An exposed phenylalanine on a β-strand is the most distinctive feature of the site described here. It belongs to a prophage protein from Lactobacillaceae, possibly shown as a single domain, and the binder facing it is a nanobody. Every structure, contact and effect on binding given below is a computed prediction, and none has been measured in the laboratory.

Target: MIKIYRKTATIKAKQFDGSTEMIERYDMGFQLAPNGKGGAIIKTLEGDLLVHIGDWIATGVNGEHWAIADDVFKKAYAELPVISRMYADTIEEFKANHYRLSEMFDDWDWGYAEQELIARAWLDGYTVEEDK
Starting nanobody: QVQLQESGGGLVQPGGSLRLSCAASGRTVSDDWLSWFRQAPGKEREFVAVALPGGSPRFYADSVQGRFTVSRDDAKNTVYLQMNSLKPEDTAVYYCAIVVVLRGGDLEYYWGQGTQVTVSS

In silico complex, binder last:
């Protein structure tokens, strides 16, 4: 029986904009051809990979890079919820003490969008807003 | 209308130097990739060098690395190629190109007319 699975691992990715800053960040090279094919490349152990503007450069756990076309990326990936430190601490407290998820929502005056955000953060993981 | 005019080509002995210039009109090139290509008789046109916008990366074909230097003067709308330690294998017509990066990632090239470089013993 075929069953449906979802990947649980996260990736870091940035959309390539052709800027000098990104080319330096990813130690990219160039392959330019007179037929209009070419551009910046990522150097890999298996060879050079062409990266088009609009592709997403993903970074693996060992620092390896690869490219994902924009339409593929948008269908397969969503940014993790970004939440406050207060909400993050609350989620971790409730998980650690095995409190009911429903009780967490009862403690705060949540709007609809906040409820959805926090529920996704609980289930899928999150990142915390950077402190200034 | 975008127009490019190369200059500075000529005949030089092996080990000599030449400096190519390419002046652009009809477009401000400050945001474009500025590049040089070359075409030897009976061969396909090949990449030589590219200067990215801003003050940083310059990239070269392996065959010219360390001998050629590309530079740009955006105020004059001009790209240069300093060619040192020239070899007979460098004999070709040299073309400058403006490479415009289009939305969606495609490249659009505007080509110059070319300038002949001949390195002969």
């Amino acid at each position: 029986m075929i069953k449906i699975y979802r990947k649980t691992a996260t990736i870091k990715a940035k959309q390539f904009d052709g800027s000098t800053e990104m080319i330096e960040r990813y130690d990219m090279g160039f392959q330019l051809a007179p037929n209009g094919k070419g551009g910046a490349i990522i150097k890999t152990l298996e060879g050079d990979l062409l990266v088009h503007i609009g592709d997403w450069i993903a970074t693996g756990v060992n620092g390896e890079h690869w490219a994902i076309a924009d339409d593929v990326f948008k269908k397969a990936y969503a940014e993790l919820p970004v939440i406050s430190r207060m909400y993050a601490d609350t989620i971790e407290e409730f998980k650690a003490n095995h409190y009911r998820l429903s009780e967490m929502f009862d403690d705060w005056d949540w709007g609809y969008a906040e409820q959805e955000l926090i529920a996704r953060a609980w289930l899928d993981g999150y990142t915390v807003e950077e402190d200034k | 209308q975008v127009q490019l005019q190369e200059s500075g080509g000529g005949l030089v002995q092996p080990g000599g130097s030449l400096r190519l210039s390419c002046a652009a009109s009809g477009r401000t090139v400050s945001d474009d990739w500025l590049s040089w290509f070359r075409q030897a008789p009976g061969k396909e046109r090949e990449f030589v060098a590219v200067a990215l916008p801003g003050g940083s990366p310059r990239f070269y074909a392996d065959s010219v690395q360390g001998r050629f230097t590309v530079s740009r003067d955006d105020a004059k709308n001009t790209v240069y190629l300093q060619m040192n330690s020239l070899k007979p294998e460098d004999t070709a017509v040299y073309y400058c190109a403006i490479v415009v990066v289009l939305r969606g990632g495609d490249l659009e090239y505007y080509w110059g007319q070319g300038t002949q470089v001949t390195v002969s013993s």

Numbering runs sequentially along each chain. The phenylalanine is target F30, and in the starting model the binder surrounds it with W33 from CDR1 and V50, L52 and F59 from CDR2. Target L32, A33 and P34 continue the greasy surface, where they meet binder F37, F47 and Y109. Around this patch the target turns polar: E24 lies on a helix near the tip of CDR2, while the glycine-rich loop G36–G38, which carries K37, runs beside CDR3. Each mutant below is built on the current lead, the best-predicted design up to that point.

The first mutant carries one substitution, G104→N, in CDR3. G104 makes only marginal contact with target I53. Annotation for G104→N: predicted affinity-neutral, so the current lead keeps G104. N104 finds no steady partner on the target, and the hydrogen bond between binder S56 and target E24 disappears from the model. A polar side chain that reaches nothing probably adds little, which fits the level result.

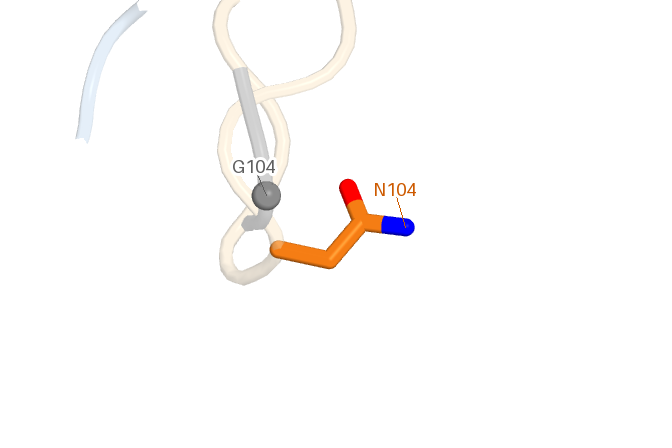
Close-up of G104→N, with the old side chain in gray and the new one in orange; target residues would be blue, but none is close enough to be drawn. In every panel, a dashed line is a polar contact in that particular model; the text follows the consensus of the predictions, so the two can differ.

The next mutant combines S56→R and P57→R in CDR2 with G105→A in CDR3. S56 hydrogen-bonds to target E24, P57 packs on T20 and E24, and G105 lies loosely against H52 and I53. For this variant, predicted affinity for the target relative to the current lead rises by a large margin, and all three substitutions are carried forward. R57 now packs on E24 and forms a salt bridge with D27, R56 stays at the edge of E24, and A105 has no steady contact. Binder W33 also gains packing on I23. Positive charge facing an acidic helix is a likely contributor, though the three changes are not separated.

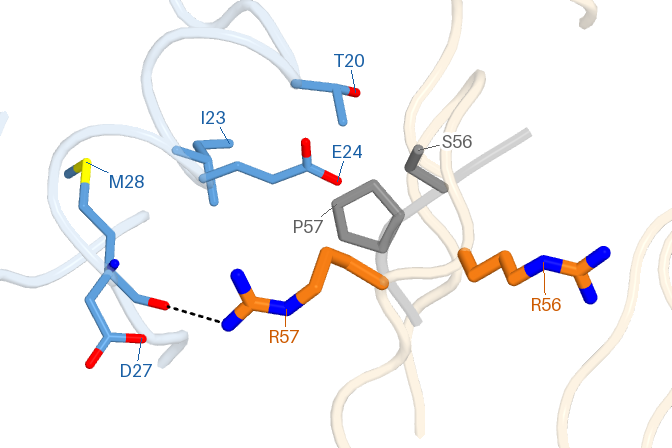
Close-up of S56→R and P57→R beside target T20, I23, E24, D27 and M28.

The following mutant brings together S35→R in CDR1, F59→Y in CDR2 and L102→W in CDR3. S35 sits at the margin of target L32, F59 packs on G29 and F30, and L102 grazes I53. Predicted affinity for the target after these substitutions: strongly reduced. The current lead is retained. The model no longer settles on a reliable binding pose, so no new contacts can be read. A charged arginine near greasy L32 is one plausible cost, but the trio cannot be untangled.

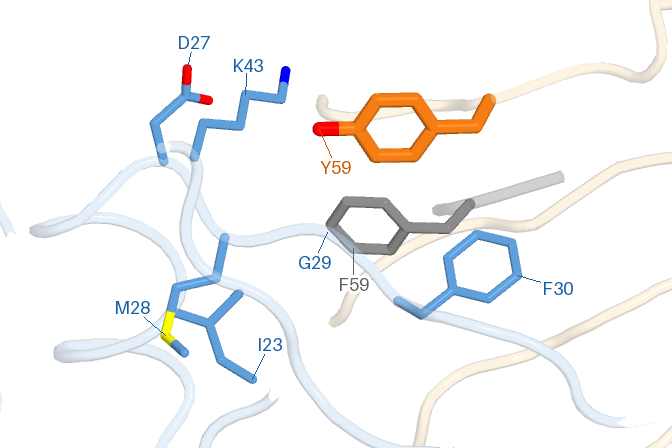
Close-up of F59→Y with target I23, D27, M28, G29, F30 and K43.

Another mutant pairs S35→R with two CDR3 substitutions, D106→R and Y109→K. S35 again borders target L32. D106 packs on K37 and forms a salt bridge with it, while Y109 packs on A33, P34 and G36 and its side chain hydrogen-bonds to the backbone of A33. Annotation for the triple substitution: predicted strongly affinity-reducing, and the lead does not change. The binding pose is again unreliable. Placing R106 opposite K37 would set two positive charges against each other, which may be part of the problem.

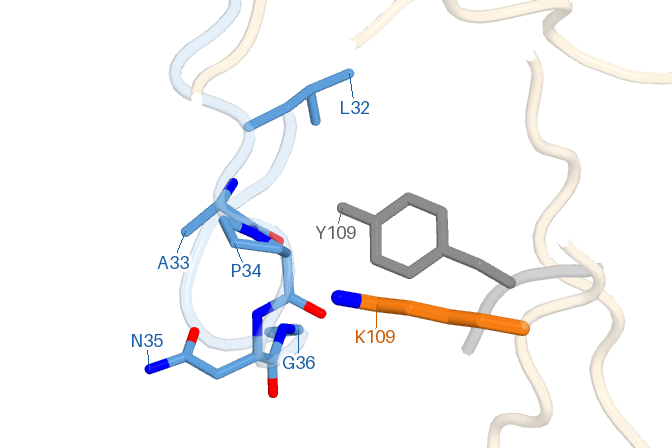
Close-up of Y109→K, laid onto the earlier design's pose, with target L32, A33, P34, N35 and G36.

The next mutant joins L52→I in CDR2 with R103→P and L107→P in CDR3. L52 packs on target T20, I23 and F30, and R103 only brushes I53. L107 packs on G36 and shares a backbone-to-backbone hydrogen bond with it. For this variant, predicted affinity for the target relative to the current lead falls far, and none of the changes is kept. No dependable pose emerges. Proline lacks a backbone N–H and is unusually rigid, so two prolines in CDR3 may well disturb the loop, although L52→I could also contribute.

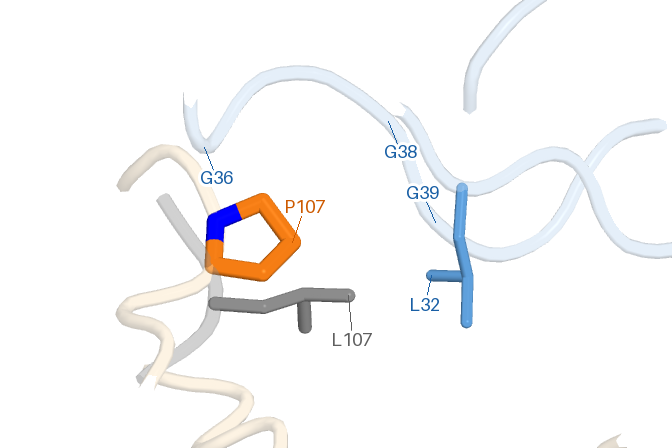
Close-up of L107→P with target L32, G36, G38 and G39.

Next come L52→V in CDR2 and V101→Y and G104→L in CDR3. L52 packs on target T20, I23 and F30, V101 packs on I53, and G104 touches I53 only lightly. Predicted affinity for the target after these substitutions: greatly reduced. The lead remains as before. The model gives no trustworthy placement for the new side chains. Valine is shorter than leucine, while tyrosine and leucine are much larger than the residues they replace, so a poorer fit is a reasonable guess, without assigning it to one position.

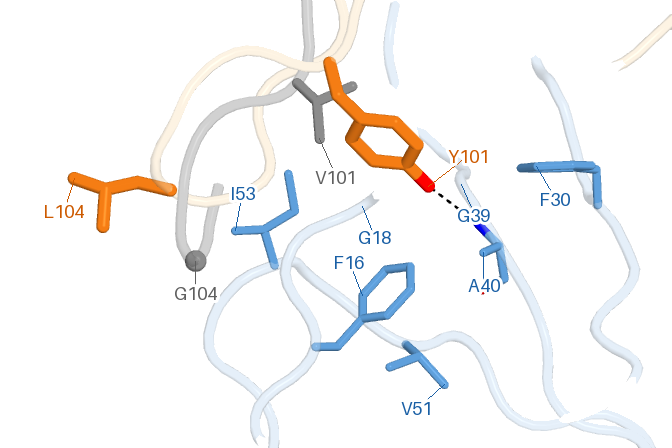
Close-up of V101→Y and G104→L with target F16, G18, F30, G39, A40, V51 and I53.

The following mutant has the single substitution F59→L in CDR2. F59 packs on target G29 and F30. Annotation for F59→L: predicted affinity-reducing, by a large margin, so F59 stays. L59 still packs on G29 and F30, and binder R57 even gains packing on I23. The contact list therefore does not account for the fall; loss of the aromatic ring beside F30 is the simplest inference.

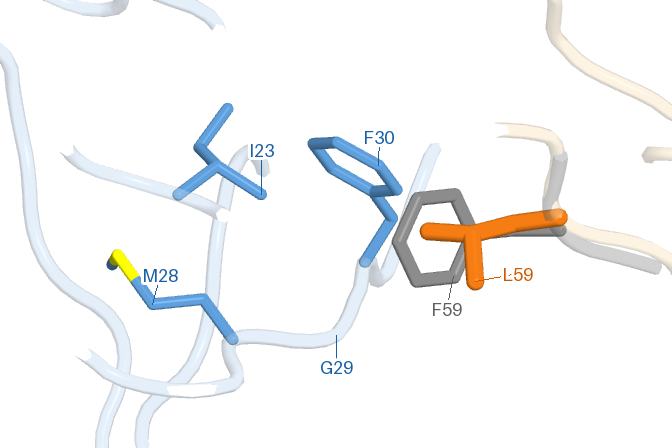
Close-up of F59→L with target I23, M28, G29 and F30.

The next mutant combines F59→V in CDR2 with G104→V and L107→F in CDR3. F59 packs on target G29 and F30, G104 lies at the fringe of I53, and L107 packs on G36 while sharing a backbone-to-backbone hydrogen bond with it. For this variant, predicted affinity for the target relative to the current lead drops sharply, and the lead is unchanged. V59 keeps F30 but loses G29, and V104 remains marginal at I53. F107 retains the backbone bond and shifts its packing to L32 and G39. Losing the ring at position 59 is a likely cost, but the other two changes may share it.

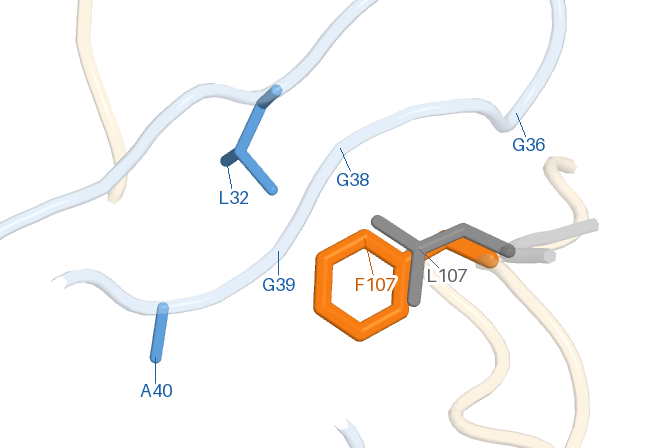
Close-up of L107→F with target L32, G36, G38, G39 and A40.

Another mutant joins L52→I in CDR2 with L102→F and L107→I in CDR3. L52 packs on target T20, I23 and F30, L102 skims I53, and L107 holds G36 by packing and a backbone-to-backbone hydrogen bond. Predicted affinity for the target after these substitutions: heavily reduced. All three are set aside. I52 keeps its partners, F102 still only skims I53, and I107 keeps G36 while adding G38. Binder V50 no longer packs on F30. That single loss hardly explains so large a fall; the changed shape of isoleucine may matter, but this is uncertain.

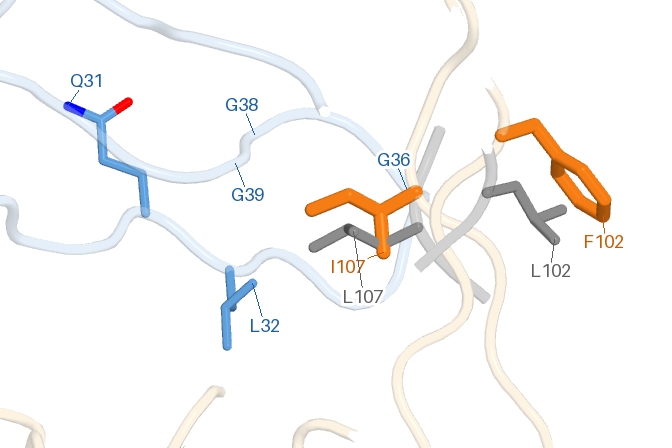
Close-up of L102→F and L107→I with target Q31, L32, G36, G38 and G39.

The next mutant carries L52→F and R56→T in CDR2 and D106→Y in CDR3. L52 packs on target T20, I23 and F30, R56 sits at the edge of E24, and D106 both packs on K37 and forms a salt bridge with it. Annotation for this combination: predicted affinity-reducing, again by a wide margin, leaving the lead in place. The pose is not reliable enough to describe new contacts. The mutant gives up charged groups facing E24 and K37, a plausible weakness, while the bulkier F52 may also fit poorly.

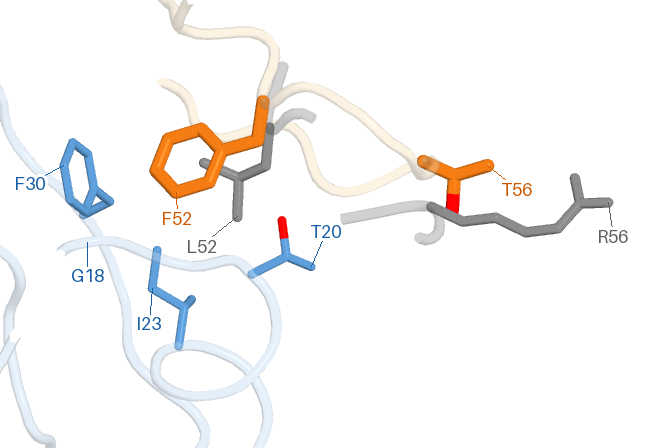
Close-up of L52→F and R56→T with target G18, T20, I23 and F30.

The following mutant isolates F59→V in CDR2. F59 packs on target G29 and F30. For F59→V, predicted affinity for the target relative to the current lead falls, clearly but less steeply than with F59→L. F59 is retained. V59 keeps F30 and loses G29, and binder R57 loses its packing on E24. Loss of the aromatic ring fits both single substitutions, but the contacts do not explain why leucine, the larger of the two, fares worse.

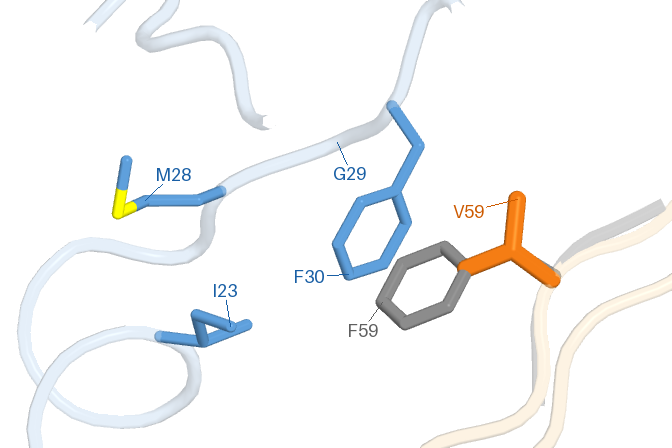
Close-up of F59→V with target I23, M28, G29 and F30.

Next are G55→L in CDR2 and D106→S and Y109→H in CDR3. G55 lightly touches target E24, and D106 packs on K37 and forms a salt bridge with it. Y109 packs on A33, P34 and G36, with a side-chain hydrogen bond to the backbone of A33. Predicted affinity for the target after these substitutions: much reduced. The lead stands. No settled pose is available. S106 cannot supply the negative charge that D106 offers K37, but the effects of L55 and H109 are mixed in with that loss.

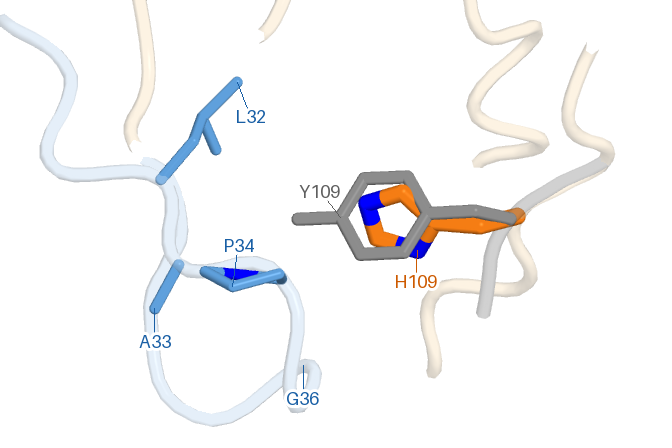
Close-up of Y109→H, laid onto the earlier design's pose, with target L32, A33, P34 and G36.

The next mutant has D106→Y alone, in CDR3. D106 packs on target K37 and forms a salt bridge with it. Annotation for D106→Y: predicted affinity-reducing, to a clear but not extreme degree, so D106 is kept. Y106 leaves K37 and only grazes I53. Loss of the polar partner for K37 is the likely reason.

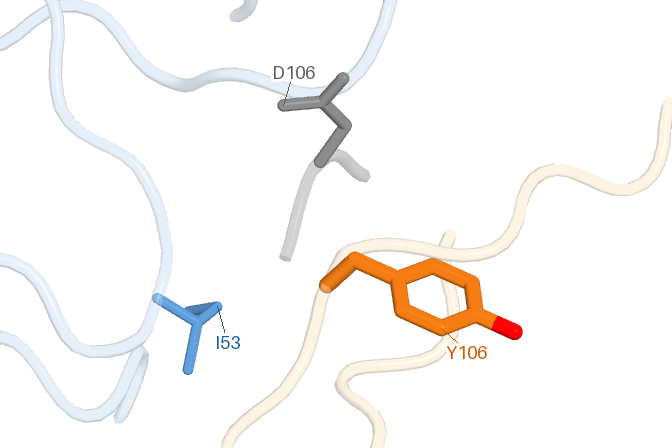
Close-up of D106→Y, with the old binder laid onto the new pose, and target I53.

Another single substitution follows in CDR3, L102→K. L102 lies at the margin of target I53. For L102→K, predicted affinity for the target relative to the current lead rises clearly, and K102 joins the lead. K102 itself still has only a marginal contact with I53. Nearby, binder R103 gains packing on D70, and the backbone of A105 gains a hydrogen bond to H52. A charged side chain may suit this rim position better than a greasy one, but its direct contacts do not explain the gain.

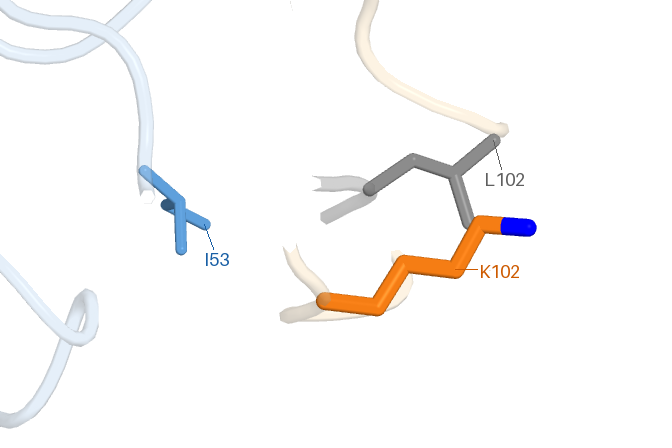
Close-up of L102→K with target I53.

The following mutant combines R57→L in CDR2 with A105→D and D106→T in CDR3. R57 packs on target E24 and forms a salt bridge with D27, the backbone of A105 hydrogen-bonds to H52, and D106 packs on K37 and forms a salt bridge with it. Predicted affinity for the target after these substitutions: clearly improved. All three enter the lead. L57 packs on T20 and E24, and binder R56 now forms a salt bridge with E24. D105 keeps the backbone bond and packs on H52, despite the like charge of nearby D55. T106 packs on G36 and hydrogen-bonds to K37, while binder L107 loses packing on G38. The new R56–E24 pairing may offset the lost salt bridges, though credit cannot be divided.

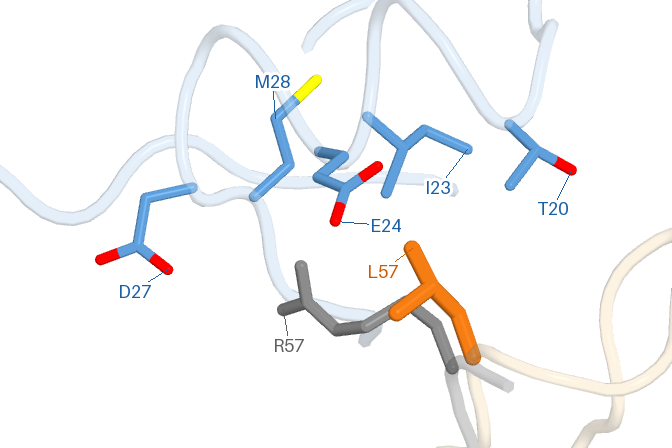
Close-up of R57→L with target T20, I23, E24, D27 and M28.

The next mutant brings F59→Y in CDR2 together with L107→Y and Y109→R in CDR3. F59 packs on target I23, G29 and F30. L107 packs on G36 and shares a backbone-to-backbone hydrogen bond with it, and Y109 packs on A33, P34 and G36 while its side chain hydrogen-bonds to the backbone of A33. Annotation for this triple substitution: predicted strongly affinity-reducing, and the lead is not altered. The model again lacks a dependable pose. Replacing aromatic Y109 with charged arginine beside A33 and P34 is a plausible cost, not an isolated one.

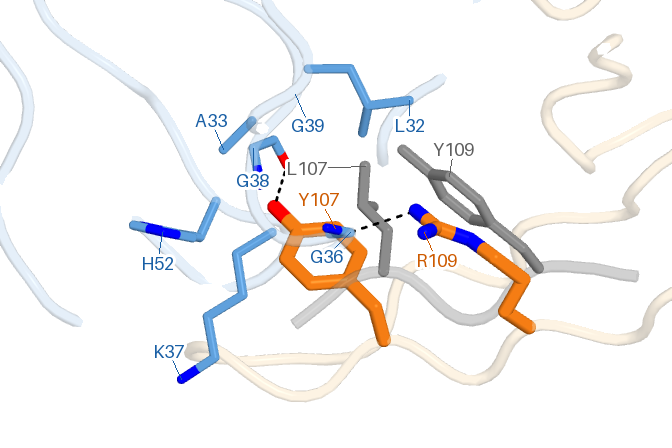
Close-up of L107→Y and Y109→R with target L32, A33, G36, K37, G38, G39 and H52.

The best-predicted design is therefore the lead carrying R56, L57, K102, D105 and T106. Its predicted affinity is far above that of the starting nanobody, and its modelled interface is confident.

Final nanobody: QVQLQESGGGLVQPGGSLRLSCAASGRTVSDDWLSWFRQAPGKEREFVAVALPGGRLRFYADSVQGRFTVSRDDAKNTVYLQMNSLKPEDTAVYYCAIVVVKRGDTLEYYWGQGTQVTVSS

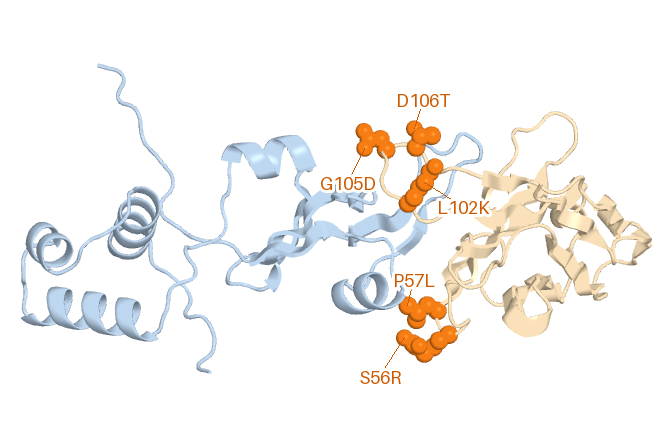
The whole final complex, with the target in pale blue, the binder in pale orange, and the side chains that differ from the start as orange spheres.

The predictions favor a binder that keeps a greasy, partly aromatic core over target F30 and I23. F59 is the best-tested part of it: leucine and valine each lower predicted affinity on their own, and tyrosine appears only in failing combinations. W33, V50 and L52 complete this core. Every replacement tried at L52 accompanies a large loss, but always alongside other changes. L107 and Y109, which hold the A33–G36 stretch, carry the same caution.

Around the core, the predictions favor polar partners matched to the target. Arginine at 56 suits acidic E24, and R103 forms a salt bridge with D70 in the final model. Position 57 accepts arginine or leucine in improving combinations. Position 106 should keep a polar group for K37: aspartate and threonine both serve, whereas tyrosine alone is worse. Lysine at 102 helps on its own, for reasons the contacts leave open.

What to avoid is less certain where changes came together: arginine at 35 or 106, proline in CDR3, and bulk at 55, 101 or 104 all appear only in mutants with large predicted losses.